The target is the HTH crp-type domain-containing protein from Asgard group.

Target sequence: MTMIQELLLVNITKNCFSTYSSRLIFTLISKSDFCTRNELADWTGFSSITISRYVQEFGKASLIENAPGIVYLSDFGKKVFESLGDLFQKEIEIANNINYDL
Starting binder sequence: QTVISVMKEAFRKLRKNEDPKEVFADFIDKLKKIMEENPELKKVLEKLIKRVEKVIKEAEKNPDMSVDERKKLMRELVVDFAADEEELKKKQ

Predicted structure:
């Protein structure tokens, strides 16, 4: 991993993954083949406004793709999730407890 | 049972490396049942079933297709269905 790649990952972490909510939502998206905003709200108990805000932020960072009514990881988002694996360890455990079939 | 839940079931089966011919055939059977119970979705689900039939034919031509490649074909089905469903909502 180059210095430039490390700085990019630090910047993404600060901008996109600074809160528990952001990390949990991104982890649930990452563990799903695809999901809906309603599923994210049902899984987390977060408001639809909170879900939509984070989905929009992840989209601006090119971490996800949006199609009408569905959300899934981009190729870049998959690489970021894999590279930052330790960052999401607590949220992975929580996501497994929500739905171990994820 | 919803179309979304049936799609997620198909993804889980592909992830577990179940036979894709059986996975997609089961998927079609469940879509036909949903279509019977939900006549307003007939046009959208008929399009989806035709696309699944094309995916089955492509899978038969490439039997060594990886799990990731199979999931990519399934994701294309999900994206196309979501677009068709959104189009239906705009016309209503």
């Amino acid at each position: 991993m180059t210095m430039i790649q490390e700085l990019l990952l630090v910047n993404i972490t600060k901008n996109c993954f600074s809160t528990y909510s952001s990390r949990l939502i991104f982890t649930l998206i990452s563990k799903s083949d695809f999901c809906t905003r309603n599923e994210l709200a049902d899984w987390t108990g977060f408001s639809s406004i909170t879900i939509s805000r984070y989905v929009q932020e992840f989209g601006k960072a090119s971490l996800i793709e949006n199609a009408p009514g569905i959300v899934y990881l981009s190729d870049f988002g998959k690489k970021v999730f894999e590279s930052l694996g330790d960052l999401f360890q607590k949220e992975i455990e929580i996501a497994n407890n929500i739905n171990y079939d994820l | 049972q919803t179309v979304i839940s049936v799609m997620k079931e198909a993804f889980r089966k592909l992830r577990k490396n179940e036979d894709p011919k059986e996975v997609f055939a089961d998927f079609i059977d469940k879509l036909k049942k949903i279509m019977e119970e939900n006549p307003e979705l007939k046009k959208v689900l008929e399009k989806l079933i035709k696309r699944v039939e094309k995916v089955i034919k492509e899978a038969e031509k490439n039997p060594d297709m990886s799990v990731d490649e199979r999931k990519k074909l399934m994701r294309e089905l999900v994206v196309d269905f979501a677009a068709d469903e959104e189009e239906l909502k705009k016309k209503q």

Every structure, contact and change in binding described here comes from computation; none has been measured in an experiment.

The A83Y mutant, made from the starting design as the first baseline, should bind the target more tightly than that baseline. Residue 83 lies on the binder's helix 4. The original Ala83 makes only marginal contact with the target's Pro68, whereas Tyr83 rests against both Ala67 and Pro68 of the target. The neighboring binder residue Ala82 also comes into contact with Pro68. A likely reason for the gain is that the larger aromatic ring covers more of this nonpolar patch than a methyl group can. The substitution is carried forward, and the baseline now has Tyr83.

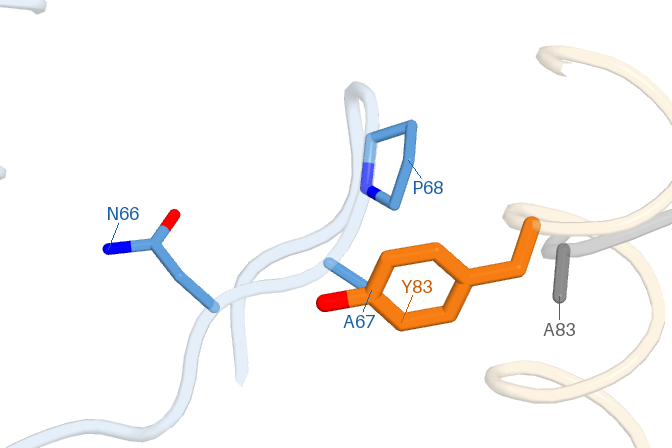
Close-up of A83Y, with the old side chain in gray, the new one in orange and the target's Asn66, Ala67 and Pro68 in blue. Throughout, dashed lines are the polar contacts of just the one model drawn; the text counts only contacts that most of the models share.

The A82L mutant changes the position next door on helix 4, and the prediction here is that it binds the target far worse than the baseline. The contacts alone do not show why. Ala82 touches the target's Pro68, and Leu82 touches both Pro68 and Ile70. Binder Lys16 even gains a salt bridge with the target's Asp101, while binder Val78 loses its contact with Ile70. One possible reading is that the bulkier leucine does not fit comfortably here, so that extra contact comes at a cost. The baseline keeps Ala82.

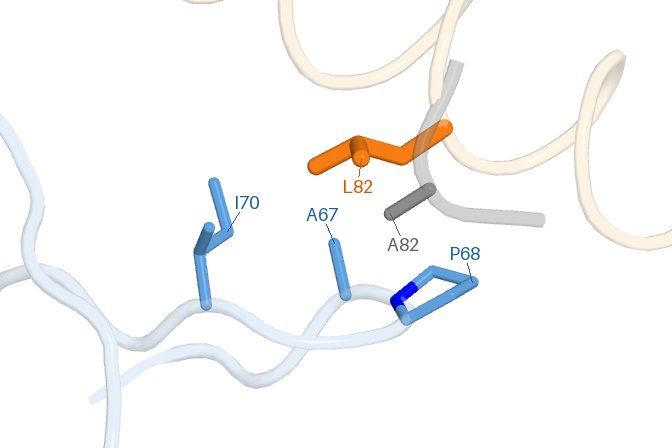
Close-up of A82L, with the target's Ala67, Pro68 and Ile70.

There is reason to expect that I4L makes binding to the target neither stronger nor weaker. Residue 4 sits on the binder's helix 1, where isoleucine and leucine both lie against the target's Phe34. Elsewhere, binder Lys8 no longer lies against Glu39 of the target, and binder Val78 no longer reaches Ile70. The two side chains are equally nonpolar and nearly the same size, which probably accounts for the similar result. The substitution is not adopted, and Ile4 stays.

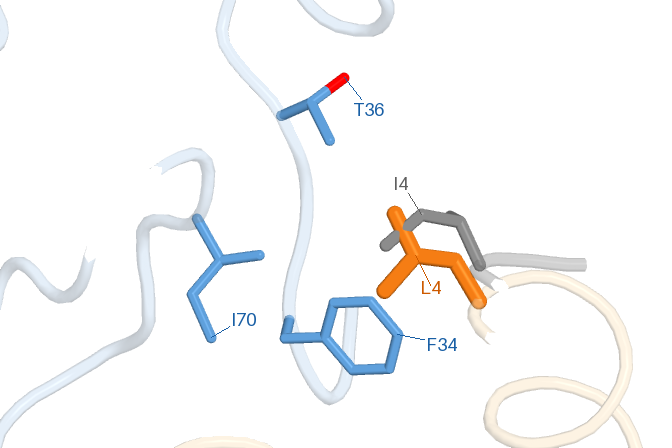
Close-up of I4L, with the target's Phe34, Thr36 and Ile70.

The predicted outcome of K54E is a complex less stable than the baseline. Residue 54 is on helix 3 of the binder, and neither Lys54 nor Glu54 holds any steady contact with the target. The listed contacts therefore leave the loss unexplained. The substitution does turn a positive charge into a negative one, and the target surface facing the binder includes the acidic residues Asp33, Glu39 and Asp101, so a long-range charge effect is conceivable but unproven. The baseline retains Lys54.

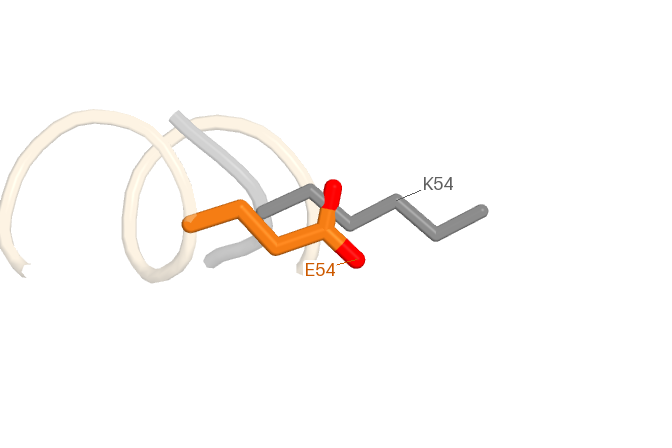
Close-up of K54E, where no target residue is close enough to be drawn.

In the V44I mutant, recognition of the target is predicted to be intact, at about the level of the baseline. Residue 44 also belongs to helix 3, and neither valine nor isoleucine there makes steady contact with the target. The substitution adds a single methylene group to a nonpolar side chain away from the interface, so a negligible effect is unsurprising. Val44 remains in the baseline.

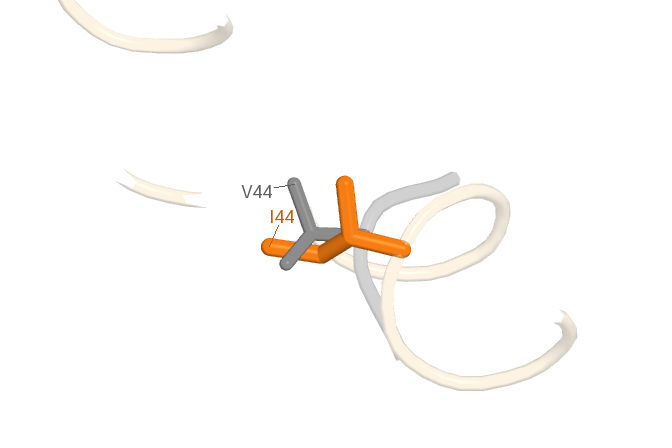
Close-up of V44I, where no target residue is close enough to be drawn.

With R12K, the binder is expected to bind about as tightly as the baseline. Residue 12 is on helix 1, where Arg12 forms a salt bridge with the target's Asp101, and Lys12 forms one too. The preserved positive charge probably explains most of the similarity. One contact disappears elsewhere: binder Arg75 no longer hydrogen-bonds to the backbone of the target's Asp33, apparently without a noticeable penalty. The baseline is unchanged, with Arg12.

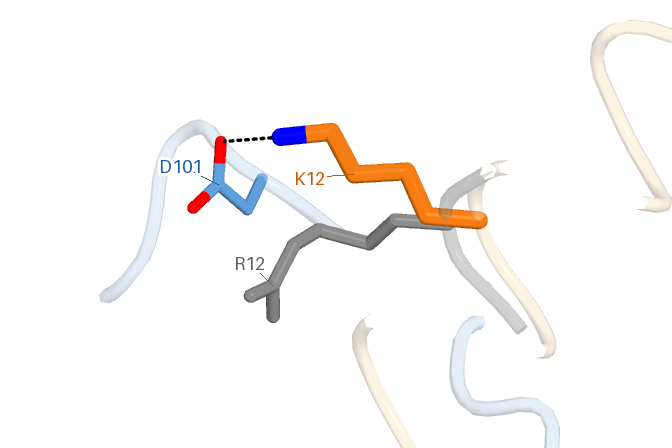
Close-up of R12K, with the target's Asp101.

The M7F mutant should bind the target more tightly than the baseline. Residue 7 is on helix 1, and its methionine already rests against the target's Phe34. Phe7 occupies the same ground, now setting one aromatic side chain against another, which may be a better match than the flexible methionine. Nearby, binder Ile4 gains contact with the target's Thr36, while binder Lys8 loses its contact along Glu39. The substitution is carried forward, so the baseline now combines Phe7 with Tyr83.

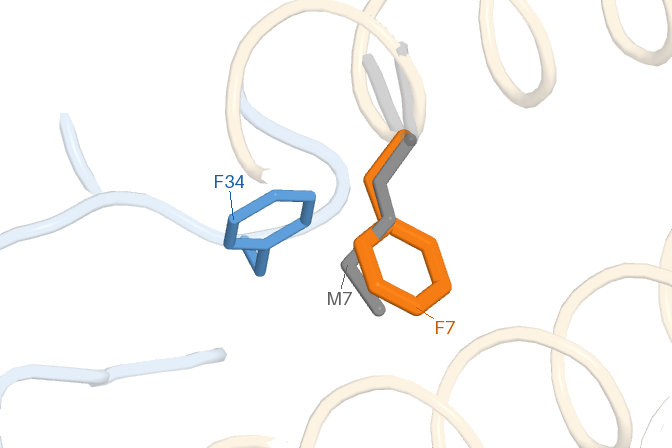
Close-up of M7F, with the target's Phe34.

The next mutant combines K8Y, F11H and R75F, and it is predicted to bind the target far worse than the baseline. In the baseline, Lys8 on helix 1 hydrogen-bonds to the backbone of the target's Phe34, lies against that residue and forms a salt bridge with Glu39. Phe11, also on helix 1, sits against Asp33 and Phe34, and Arg75 on helix 4 hydrogen-bonds to the backbone of Asp33 and covers Tyr72. None of the three replacements is placed reliably by the model, so their new contacts cannot be read. The mutant does remove two positive charges beside an acidic surface, a plausible contribution, but the loss cannot be divided among the three. All are dropped.

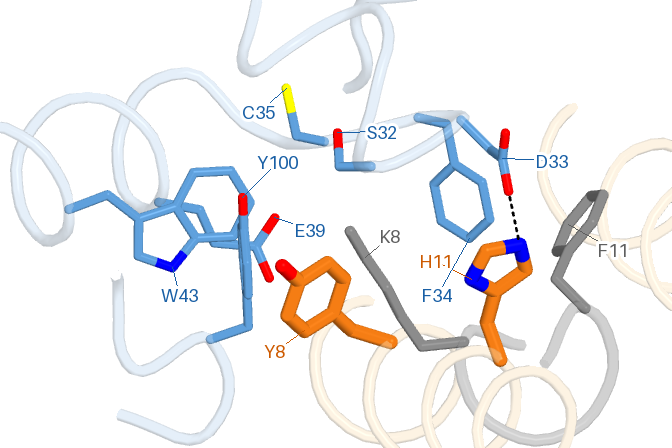
Close-up of K8Y and F11H, with the target's Ser32, Asp33, Phe34, Cys35, Glu39, Trp43 and Tyr100.

There is reason to expect that F11Y makes binding to the target weaker. At this helix 1 position, phenylalanine and tyrosine both contact the target's Asp33 and Phe34, so the direct contacts look the same. Around them, binder Ile4 loses Thr36, and binder Arg75 loses its hydrogen bond to the backbone of Asp33. Tyrosine differs from phenylalanine only by a polar hydroxyl, which may be poorly accommodated in this setting. Phe11 stays in the baseline.

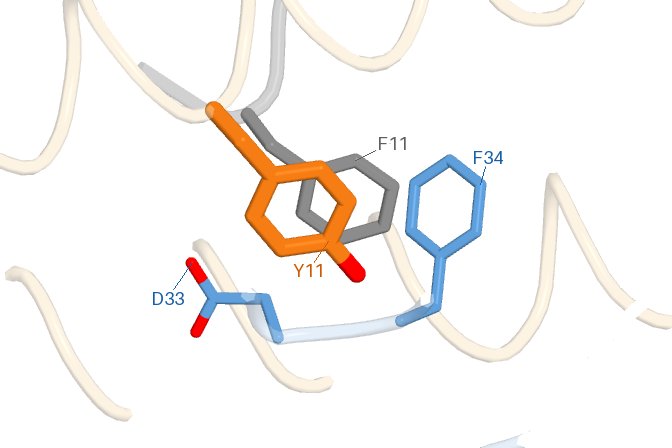
Close-up of F11Y, with the target's Asp33 and Phe34.

The predicted outcome of I4E, R15K and Y83K together is a complex far less stable than the baseline. On helix 1, Ile4 touches the target's Phe34 and Thr36, while Glu4 keeps only Phe34. Arg15 pairs a salt bridge to Asp33 with a hydrogen bond to the backbone of Asp101; Lys15 keeps the salt bridge alone. On helix 4, Tyr83 covers Ala67 and Pro68, and Lys83 reaches only Pro68. Each position thus gives up a contact, and two nonpolar or aromatic side chains become charged, which probably suits these surfaces less well. The individual shares remain unknown. None of the three substitutions is kept.

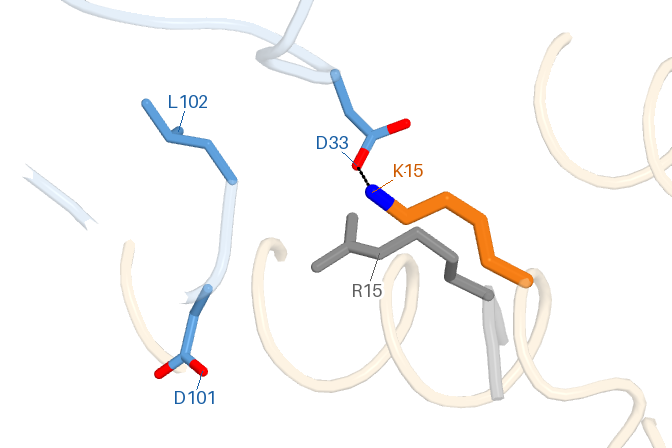
Close-up of R15K, with the target's Asp33, Asp101 and Leu102.

In the D68G mutant, recognition of the target is predicted to be about as good as in the baseline. Residue 68 of the binder, on helix 4, is an aspartate that makes no more than a fleeting contact with the target's Lys78, and Gly68 makes no steady contact at all. With so little interaction to lose, a neutral result is reasonable. The baseline retains Asp68.

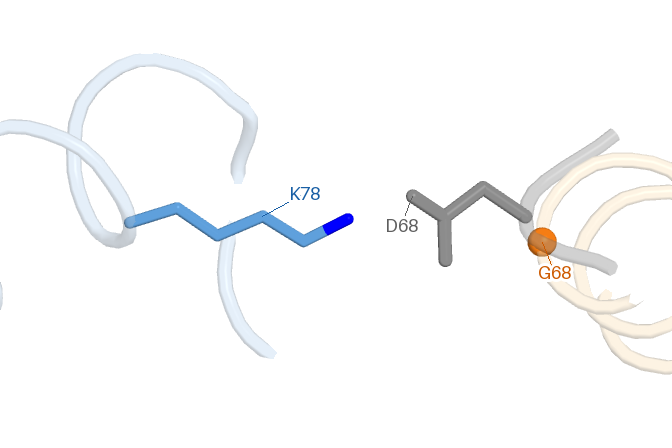
Close-up of D68G, with the target's Lys78.

With R12S, the binder is expected to bind about as tightly as the baseline. Arg12 on helix 1 lies against the target's Asp101 and forms a salt bridge with it. The much shorter Ser12 gives up that charge pairing but makes a hydrogen bond to the same aspartate. The remaining polar contact may compensate in part. Together with the earlier R12K result, this suggests that the position tolerates considerable change. Arg12 nevertheless stays in the baseline.

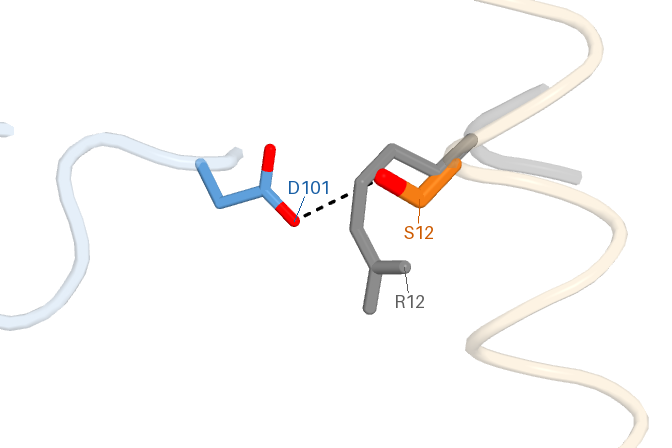
Close-up of R12S, with the target's Asp101.

The mutant carrying I4L, K71R and V79I should bind the target more tightly than the baseline. On helix 1, Ile4 touches the target's Phe34 and Thr36, whereas Leu4 touches Phe34 and Ile70. On helix 4, Lys71 and Arg71 both form a salt bridge with Asp33, though the lysine also lies against that residue. Val79 contacts Ala67 and Tyr72, and Ile79 only Tyr72. Binder Arg75 gains a hydrogen bond to the backbone of the target's Leu73, and binder Ala82 reaches Ile70. Added nonpolar contact around Ile70 may help, but the gain belongs to the set; I4L alone was neutral in an earlier baseline, before Phe7 was present. All three substitutions are carried forward, joining Phe7 and Tyr83.

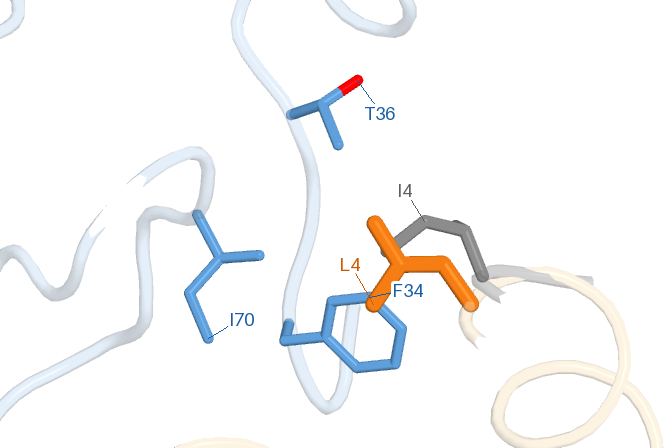
Close-up of I4L, with the target's Phe34, Thr36 and Ile70.

The K8P, K16A and R75K substitutions come together in one mutant, which is predicted to bind the target worse than the baseline. On helix 1, Lys8 hydrogen-bonds to the backbone of the target's Phe34, lies against that residue and forms a salt bridge with Glu39; Pro8 retains only the contact with Phe34. Lys16 forms a salt bridge with Asp101, which Ala16 cannot. On helix 4, Lys75 preserves the contacts of Arg75, with Tyr72 and the backbone of Leu73. Binder Leu4 also loses Phe34. The two missing salt bridges are a reasonable suspect, although the mutant does not isolate them. The baseline stands.

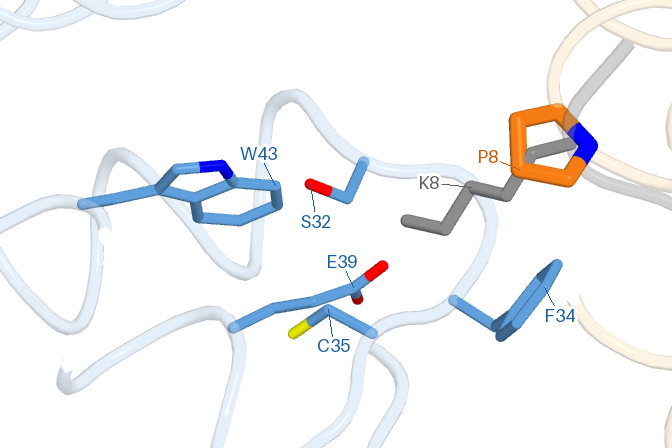
Close-up of K8P, with the target's Ser32, Phe34, Cys35, Glu39 and Trp43.

There is reason to expect that F11Y, now tested in the newer baseline, makes binding to the target far weaker. Phe11 and Tyr11 again touch the same two target residues, Asp33 and Phe34, and no other contact changes. The contact pattern therefore offers no explanation. The added hydroxyl is the only chemical difference, so an unfavorable burial of that polar group is a fair inference, consistent with the earlier test. Phe11 is retained.

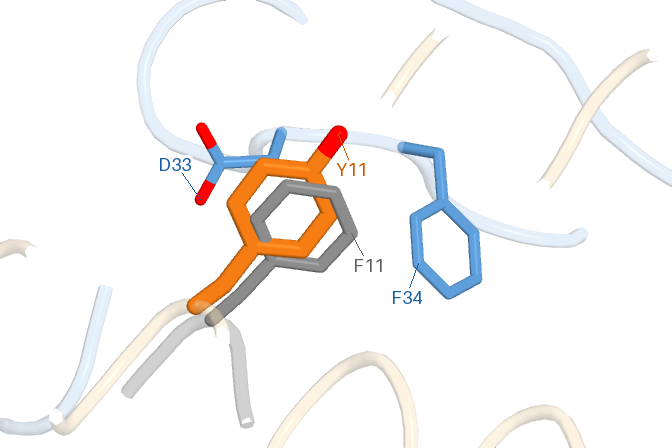
Close-up of F11Y, with the target's Asp33 and Phe34.

The predicted outcome of R71K, A82L and E86D together is a complex far less stable than the baseline. All three positions are on helix 4. Lys71 keeps the salt bridge of Arg71 with the target's Asp33, and Leu82, like Ala82, touches Pro68 and Ile70. Glu86 rests against Pro68, but the shorter Asp86 makes no steady contact. Elsewhere, binder Ile79 gains Ala67, Leu4 and Val78 lose Ile70, and Arg75 loses its hydrogen bond to the backbone of Leu73. Leucine at position 82 was also far worse alone, so its bulk is a plausible contributor, but the mutant does not separate the three effects. The baseline keeps Arg71, Ala82 and Glu86.

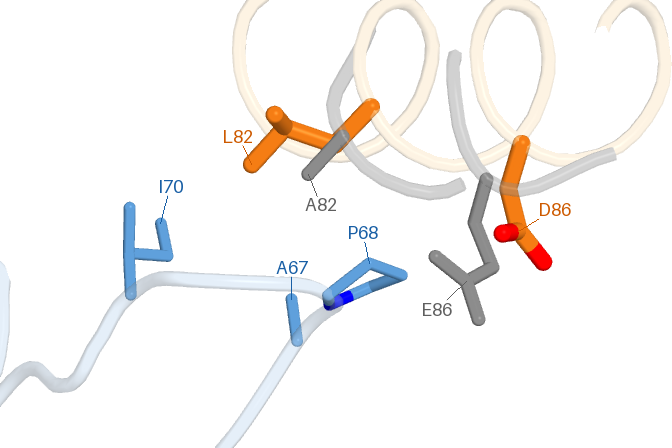
Close-up of A82L and E86D, with the target's Ala67, Pro68 and Ile70.

In the F81Y mutant, recognition of the target is predicted to be intact, about equal to the baseline. Residue 81 is on helix 4, but neither Phe81 nor Tyr81 has a steady contact with the target. The extra hydroxyl therefore has no evident partner or obstacle at the interface, in keeping with the neutral result. Phe81 remains.

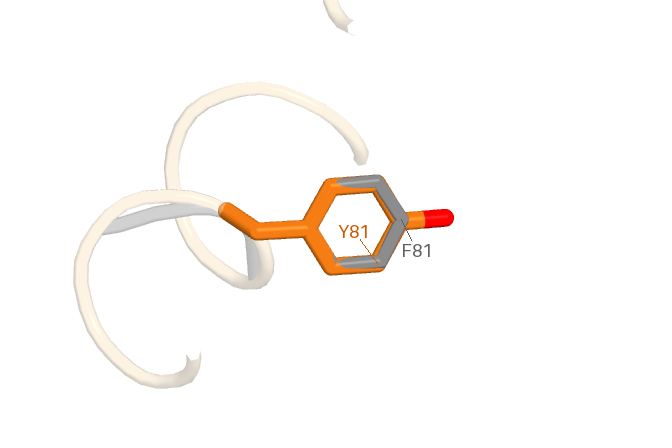
Close-up of F81Y, where no target residue is close enough to be drawn.

With K72S, V78Q and E86Q, all on helix 4, the binder is expected to bind far less tightly than the baseline. Lys72 has only a slight contact with the target's Asp75, and Ser72 has none that is steady. Gln78 touches Phe34 and Ile70 just as Val78 does, and Gln86 stays against Pro68 like Glu86. Further away, binder Leu4 exchanges Ile70 for Thr36, Ile79 gains Ala67, Arg12 no longer lies against Asp101, and Lys16 loses its salt bridge with Asp101. Placing a polar glutamine against nonpolar Phe34 and Ile70 may be costly, but the combination leaves this untested. The baseline is unchanged.

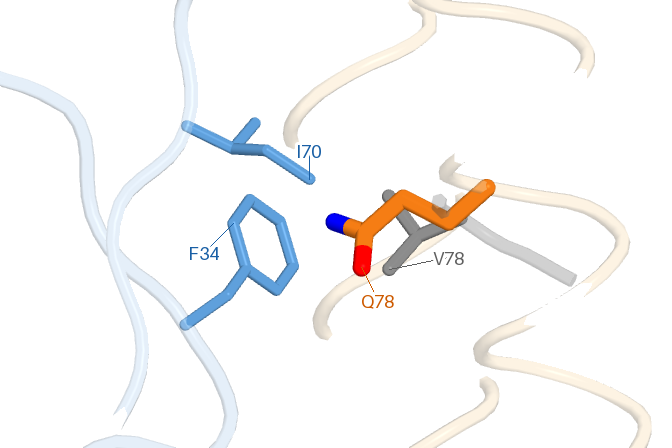
Close-up of V78Q, with the target's Phe34 and Ile70.

The F27L mutant should bind the target about as well as the baseline. Residue 27 is on helix 2, and neither Phe27 nor Leu27 steadily touches the target. Binder residues Val78 and Ala82 both lose contact with the target's Ile70, yet the prediction hardly moves. Since one nonpolar side chain replaces another away from the interface, a small effect is plausible. The substitution is not adopted.

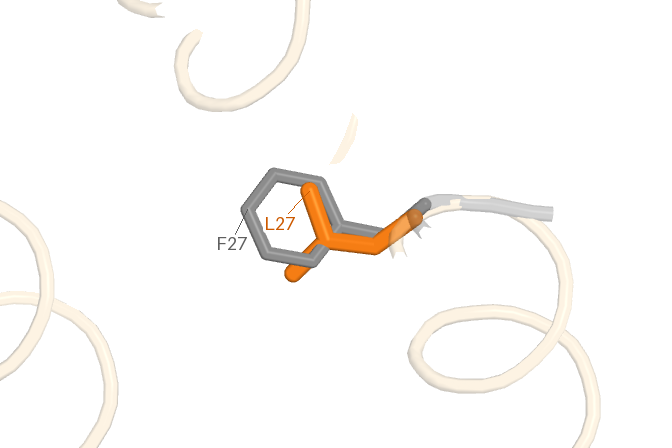
Close-up of F27L, where no target residue is close enough to be drawn.

The best design overall is therefore the baseline that carries I4L, M7F, K71R, V79I and A83Y. It is predicted to bind far more tightly than the starting design.

Final binder sequence: QTVLSVFKEAFRKLRKNEDPKEVFADFIDKLKKIMEENPELKKVLEKLIKRVEKVIKEAEKNPDMSVDERRKLMRELVIDFAYDEEELKKKQ

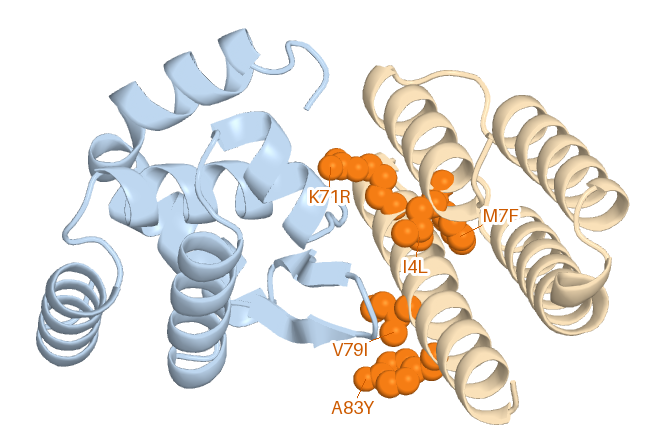
The whole final complex, with the target in pale blue, the binder in pale orange and the side chains that differ from the start as orange spheres.

Taken together, the predictions favor a binder that sets nonpolar side chains of helices 1 and 4 against the target's Phe34, Ala67, Pro68, Ile70 and Tyr72, surrounded by positive charges that meet Asp33, Glu39 and Asp101. Phenylalanine is favored at position 7 and tyrosine at 83, each supported by a single substitution. Position 11 calls for phenylalanine, as tyrosine is worse in two baselines. Position 82 calls for a small residue: leucine is far worse alone and also appears in a losing combination.

Position 4 accepts isoleucine or leucine, while glutamate appears only in a losing combination. Valine at 78, isoleucine at 79 and glutamate at 86 belong to the best design, but their separate contributions are unresolved. The same holds for the basic residues Lys8, Arg15, Lys16, Arg71 and Arg75, whose replacements were tested only in combinations. Position 12 is more forgiving, since arginine, lysine and serine perform alike. The predictions advise against extra bulk at 82, a hydroxyl on the ring at 11 and a negative charge at 54, even though position 54 does not touch the target. More tentatively, they caution against placing charged or polar groups on the nonpolar patches and against giving up several basic contacts at once.